# Side-chain replacements in a minibinder against a Fis family regulator

The target is a Fis family transcriptional regulator from Halieaceae, or possibly one domain of it. Its site consists of a helix, a neighbouring strand and a patch near the C terminus.

Target sequence: MRKTDKKRERDIVAALTRVCDEALDSSPGFAWITHFVDYGRFPESLVVVSVFKGDEQLRRARASKVDERLSALVSAELRAVGISLSAGSPQIRCDSEEACEREHGGNWQLRYR

Starting minibinder, 71 residues: QSELEKALDAYFDNFDEAIRELLKENPQLALPFGEVERPLYYNLVFEDEDGNIIYGIEIRPLTEEEAEAAQ

All structures and outcomes here come from computation, not measurement. At the start, the binder's third strand pairs with the target strand at I33 to V37, while its first helix meets target K6, E9 and R10. Replacements are always in the binder, and each design is built on and compared with the incumbent, the best design so far.

## Design 1: D13G/R38E

The predicted outcome for D13G/R38E is a loss of affinity. Binder D13 gives up its salt bridge to target K6. Loop residue R38 pairs with target D21 and D25, whereas glutamate finds no stable partner, plausibly because those acids repel it. The pose shifts, and the starting design remains the incumbent.

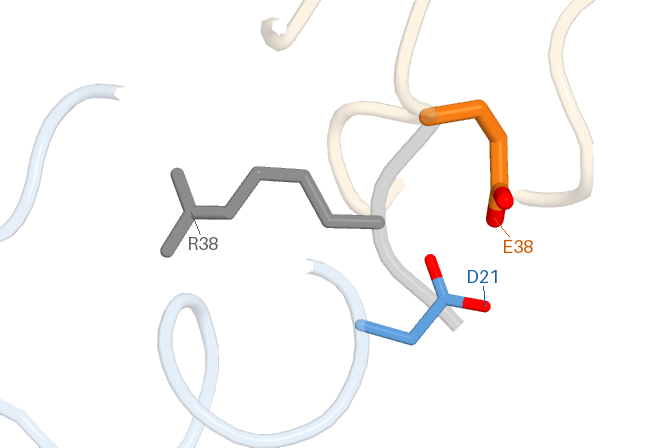
R38E near target D21, with the old binder overlaid on the new pose; close-ups show old side chains in gray, new ones in orange and target residues in blue. Each close-up shows one of several predicted models, with close polar atoms joined by dashes; the text counts only contacts that most of the models share.

## Design 2: V36Y/I59F

Taken together, V36Y/I59F appears to strongly disfavor predicted binding. Binder V36, in the first strand, rests on target T17, R18 and D21, and third-strand I59 fits against target L16, C20 and I33. Larger rings may crowd these sites, but the new binder cannot be placed reliably, so its contacts are unknown.

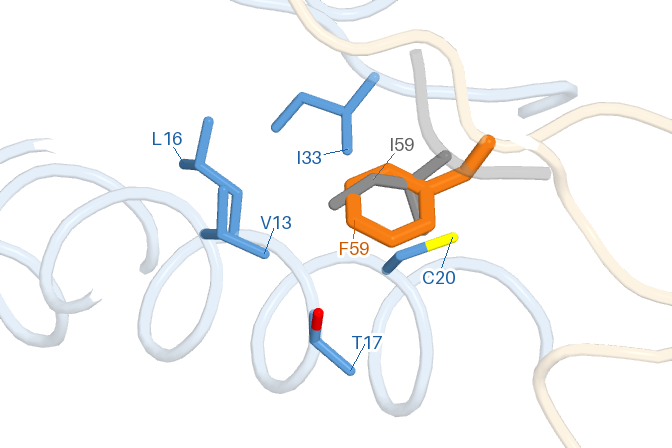
I59F with target V13, L16, T17, C20 and I33.

## Design 3: E58F/I59L

E58F/I59L is likely a large setback for modelled binding. Binder E58 lies against target W32 and T34, and again no trustworthy pose emerges after replacement. Leucine keeps the size of isoleucine but branches differently, so position 59 may be sensitive to shape, though E58F could equally be responsible.

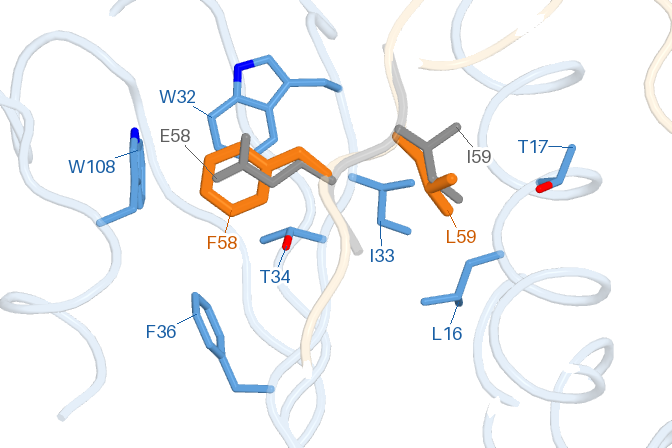
I59L and E58F with target L16, T17, W32, I33, T34, F36 and W108.

## Design 4: P39Y/I57T

For P39Y/I57T, the prediction is a gain of affinity. Second-strand P39 has no lasting contact, but tyrosine lies along target T17, C20, D21 and L24 and hydrogen-bonds to both the side chain and backbone of D21. Third-strand T57 keeps isoleucine's contact with target V13, loses those with H35 and adds a hydrogen bond to E9.

The pose shifts, bringing binder Y41 onto target V13 and T17, and binder L44 onto target F36. Both new hydroxyls meet acids on the target helix, so either could contribute. This design becomes the incumbent.

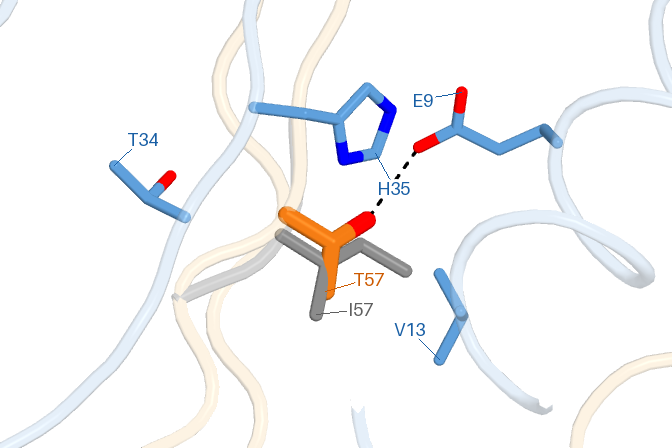
I57T with target E9, V13, T34 and H35.

## Design 5: V36H/F46Y

As a pair, V36H/F46Y appears roughly binding-neutral in the prediction. Binder position 36 now has no stable contact as either residue. Second-strand Y46 keeps phenylalanine's packing against target F36 and Q109, though not R113, suggesting that the hydroxyl is tolerated. Neither replacement is carried forward.

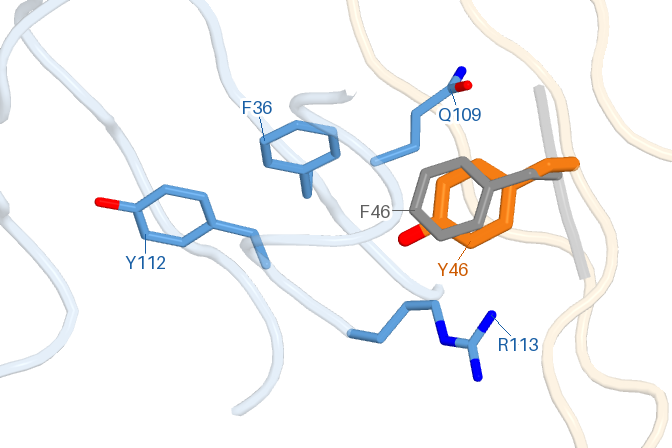
F46Y with target F36, Q109, Y112 and R113.

## Design 6: V45Y/E47Q

V45Y/E47Q is likely a setback for predicted affinity. In the second strand, V45 only grazes target Q109, while Y45 makes a backbone hydrogen bond to it; position 47 stays unengaged. Elsewhere, binder R38 loses its salt bridge to target D21, and binder D48 approaches target D38. Poorer charge matching may outweigh the new bond.

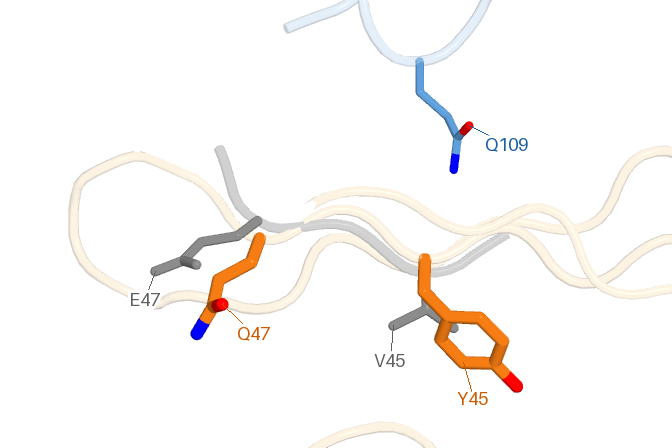
V45Y and E47Q with target Q109.

## Design 7: L44M/I54W

The computed outcome for L44M/I54W is a gain of affinity. Second-strand M44 rests on target F36, as leucine does. Third-strand W54 retains contact with target F36, V37 and D38 and extends to S45. Binder L4, E5 and P27 also engage target V13, R10 and Q109, respectively. The broad indole may cover the strand better, but its effect cannot be separated from methionine's. Both replacements join the incumbent.

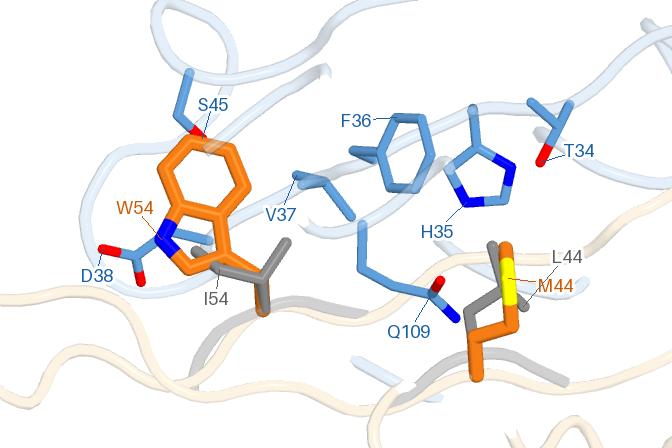
I54W and L44M with target T34 through D38, S45 and Q109.

## Design 8: F46Y/E58Q

In combination, F46Y/E58Q appears to disfavor modelled binding. Binder Y46 still meets target F36 and Q109, and Q58 touches target T34 as well as W32, but binder Y39 slips off target L24. Since F46Y is tolerated in design 5, suspicion falls on E58Q.

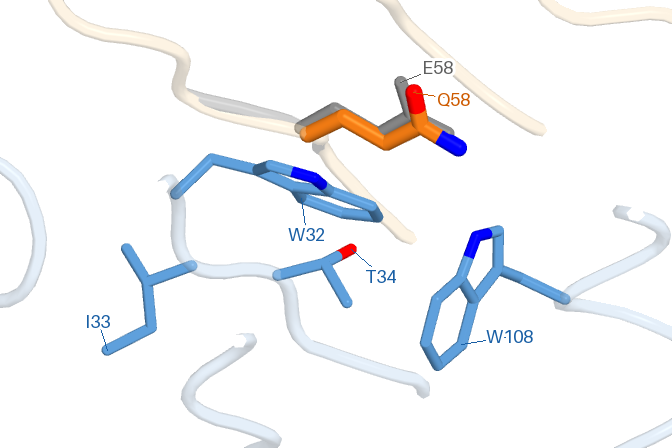
E58Q with target W32, I33, T34 and W108.

## Design 9: V36H/E58Q

V36H/E58Q is predicted to be a setback. Binder position 36 remains unengaged, Q58 again adds target T34, and binder L4 moves from target V13 to A14 and T17. E58Q has now fared worse with each half of a neutral pair, which suggests that glutamate matters here, although the contacts do not show why.

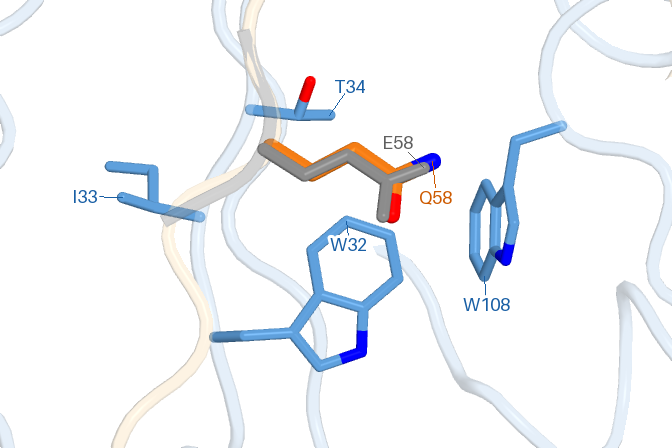
E58Q beside target W32, I33, T34 and W108.

## Design 10: L29A/P61Q

For L29A/P61Q, the prediction is a large loss of affinity. Binder loop position 29 loses a faint contact with target Q109. In the third strand, P61 touches target L24 and W32, whereas glutamine keeps only L24, and several first-helix contacts also disappear. Proline's ring may both suit the tryptophan and steady the strand's end.

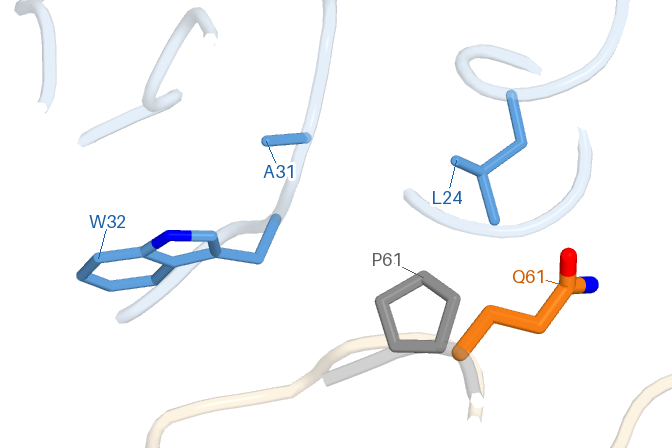
P61Q with target L24, A31 and W32.

## Design 11: Q1M/M44N

Taken together, Q1M/M44N appears to weaken predicted binding sharply. The binder's first residue has no stable contact either way. N44 leaves target F36 and hydrogen-bonds to Q109, which loses its bond to binder P27. A short polar amide is probably a poor substitute for methionine against an aromatic ring.

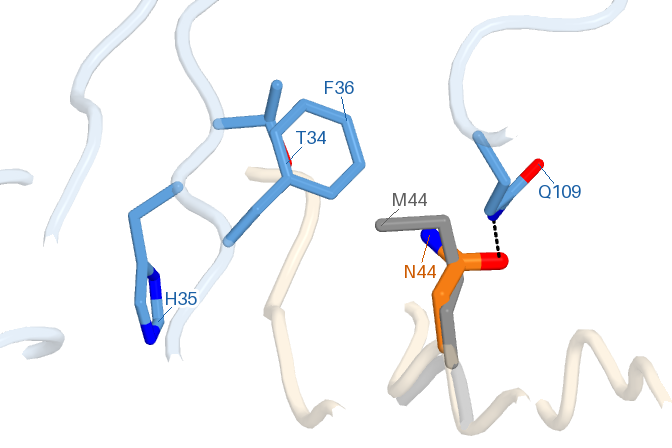
M44N with target T34, H35, F36 and Q109.

## Design 12: L4R/Y55R

L4R/Y55R is likely a major setback for computed affinity. First-helix L4 rests on target V13, while third-strand Y55 meets target M1 and Y39 and pairs with the backbone of V37. Neither arginine holds a contact. Positive charge may suit neither these nonpolar partners nor the target's basic N-terminal stretch.

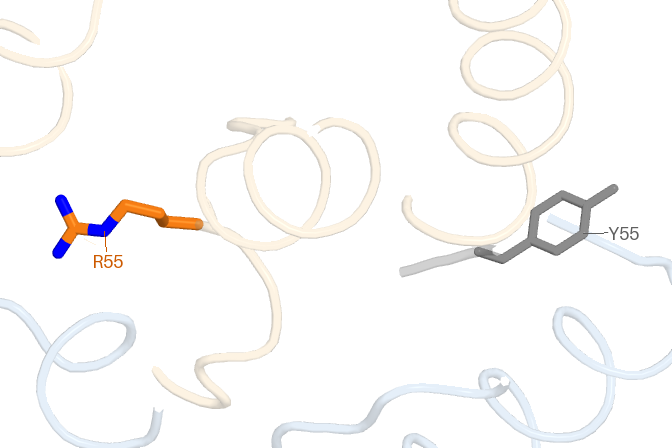
Y55R, with the old binder overlaid on the new pose and no target residue drawn.

## Design 13: M44Q/I59A

The predicted outcome for M44Q/I59A is a large loss of affinity. Binder Q44 only brushes target T34, F36 and Q109. A59 preserves the backbone hydrogen bond to target I33 but gives up all packing against V13, L16, C20 and I33. Strand pairing seems insufficient without nonpolar contact, although either replacement could dominate.

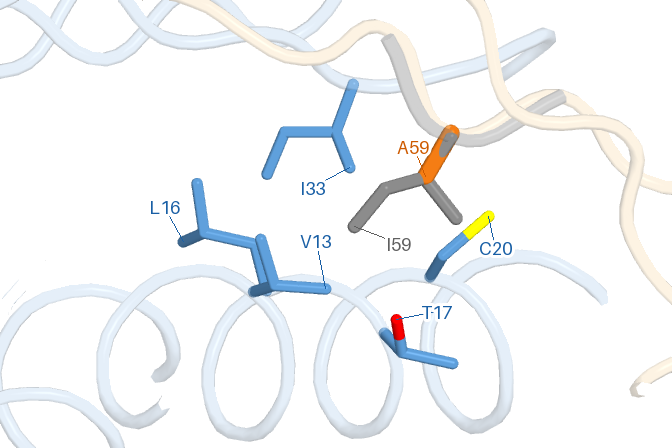
I59A with target V13, L16, T17, C20 and I33.

## Design 14: L4K/G56N

As a pair, L4K/G56N appears to disfavor predicted binding. Binder K4 trades packing on target V13 for a salt bridge to D21. Third-strand G56 hardly reaches the target, whereas asparagine hydrogen-bonds to target T34, Q109 and the H35 backbone and touches F36. Binder E5, P27 and Q28 lose contacts, however, and the new polar bonds may not repay the cost of displacing water.

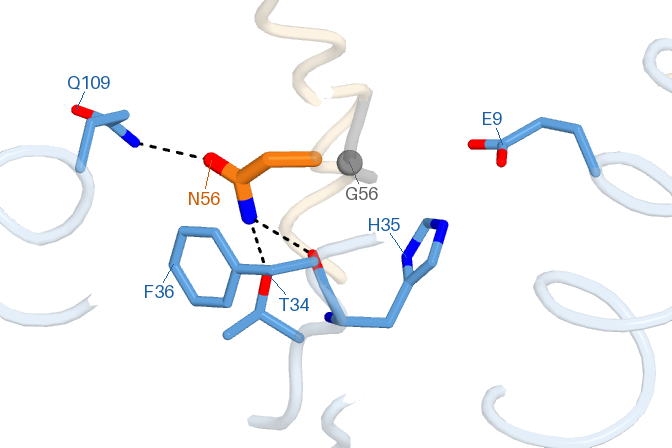
G56N with target E9, T34, H35, F36 and Q109.

## Design 15: F15L/Y39F

F15L/Y39F is expected to be a large setback. Binder F39 keeps tyrosine's packing along the target helix but cannot hydrogen-bond to target D21. The missing hydroxyl is the most direct explanation. Binder loop position 15 has no stable target contact before or after, yet F15L could affect the binder's own fold.

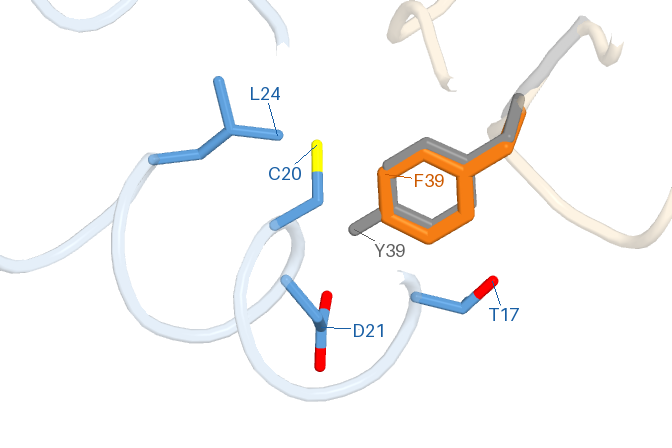
Y39F with target T17, C20, D21 and L24.

## Design 16: Q1E/F12K

For Q1E/F12K, the computed outcome is a large loss of affinity. Binder position 1 stays unengaged. First-helix F12 covers target M1, K6 and E9 and makes a backbone hydrogen bond to K6. Lysine keeps none of this, and binder L4, E5 and L8 also lose contacts. Losing the ring and adding positive charge near target K6 may both hurt.

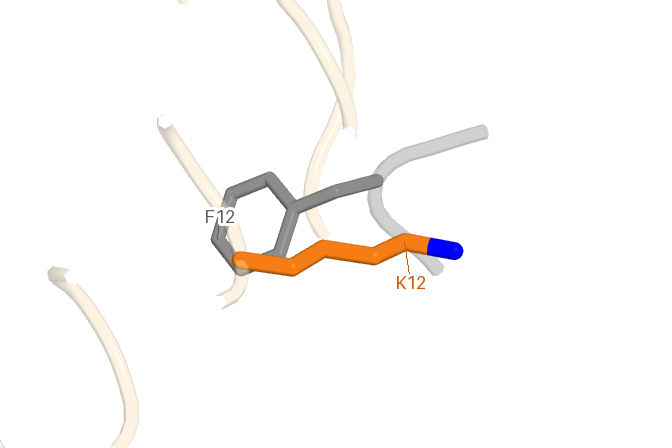
F12K, with the old binder overlaid on the new pose and no target residue drawn.

## Design 17: D9Q/F12Y

In combination, D9Q/F12Y appears to disfavor modelled binding. Neutral Q9 gives up the binder's salt bridge to target R10, and Y12 holds none of phenylalanine's contacts. An aromatic ring alone may not be enough here, or the missing salt bridge may loosen the first helix.

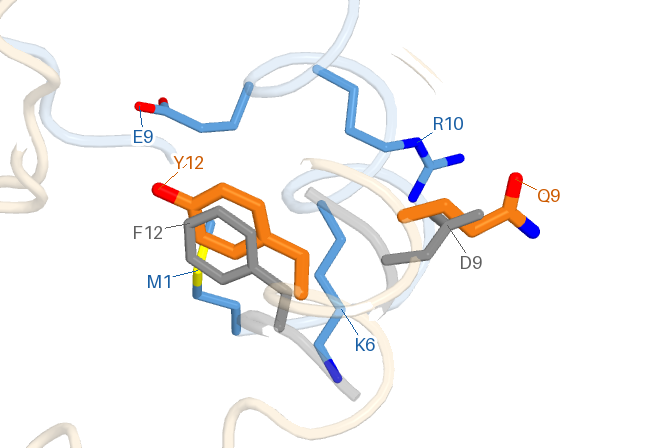
F12Y and D9Q with target M1, K6, E9 and R10.

## Design 18: Q28N/Y55F

Q28N/Y55F is likely a large setback for predicted affinity. Binder loop residue Q28 rests on target N107, while the shorter asparagine only skims Q109, and neighbouring P27 loses its hydrogen bond. Binder F55 retains all of tyrosine's contacts. These modest changes do not explain the size of the loss.

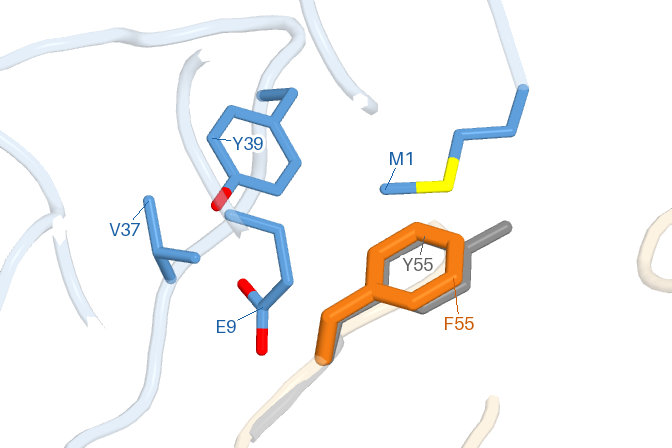
Y55F with target M1, E9, V37 and Y39.

## The final incumbent

Design 7 is the best overall, carrying P39Y/L44M/I54W/T57 side chains from designs 4 and 7. It is predicted to bind far better than the start, and its interface is modelled with confidence.

Final sequence: QSELEKALDAYFDNFDEAIRELLKENPQLALPFGEVERYLYYNMVFEDEDGNIWYGTEIRPLTEEEAEAAQ

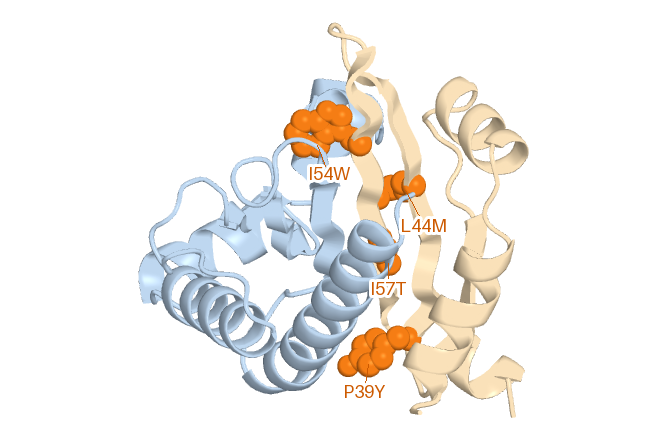
The final complex, with the target pale blue, the binder pale orange and side chains that differ from the start as orange spheres.

## What this target wants from a binder

The predictions favor a binder strand paired with target I33 to V37, with close packing on either side. Because replacements come in pairs, preferences at single positions are inferences.

Toward the target helix, the favored binder residues are isoleucine at 59 for the nonpolar patch, tyrosine at 39 with its hydroxyl at target D21, and threonine at 57 near target E9. Around target F36, they are tryptophan at 54, a nonpolar chain such as methionine at 44 and an aromatic ring at 46. Binder L4, D9, F12 and Y55 cover the target's N-terminal end, E58 and P61 meet target W32, and P27 and Q28 reach the C-terminal patch.

The predictions argue against positive charge at binder positions 4, 12 and 55, amides at 44, 56 and 58, an acid facing target D21, and changes of size or shape at 59. They favor new hydrogen bonds that accompany nonpolar packing over those that replace it.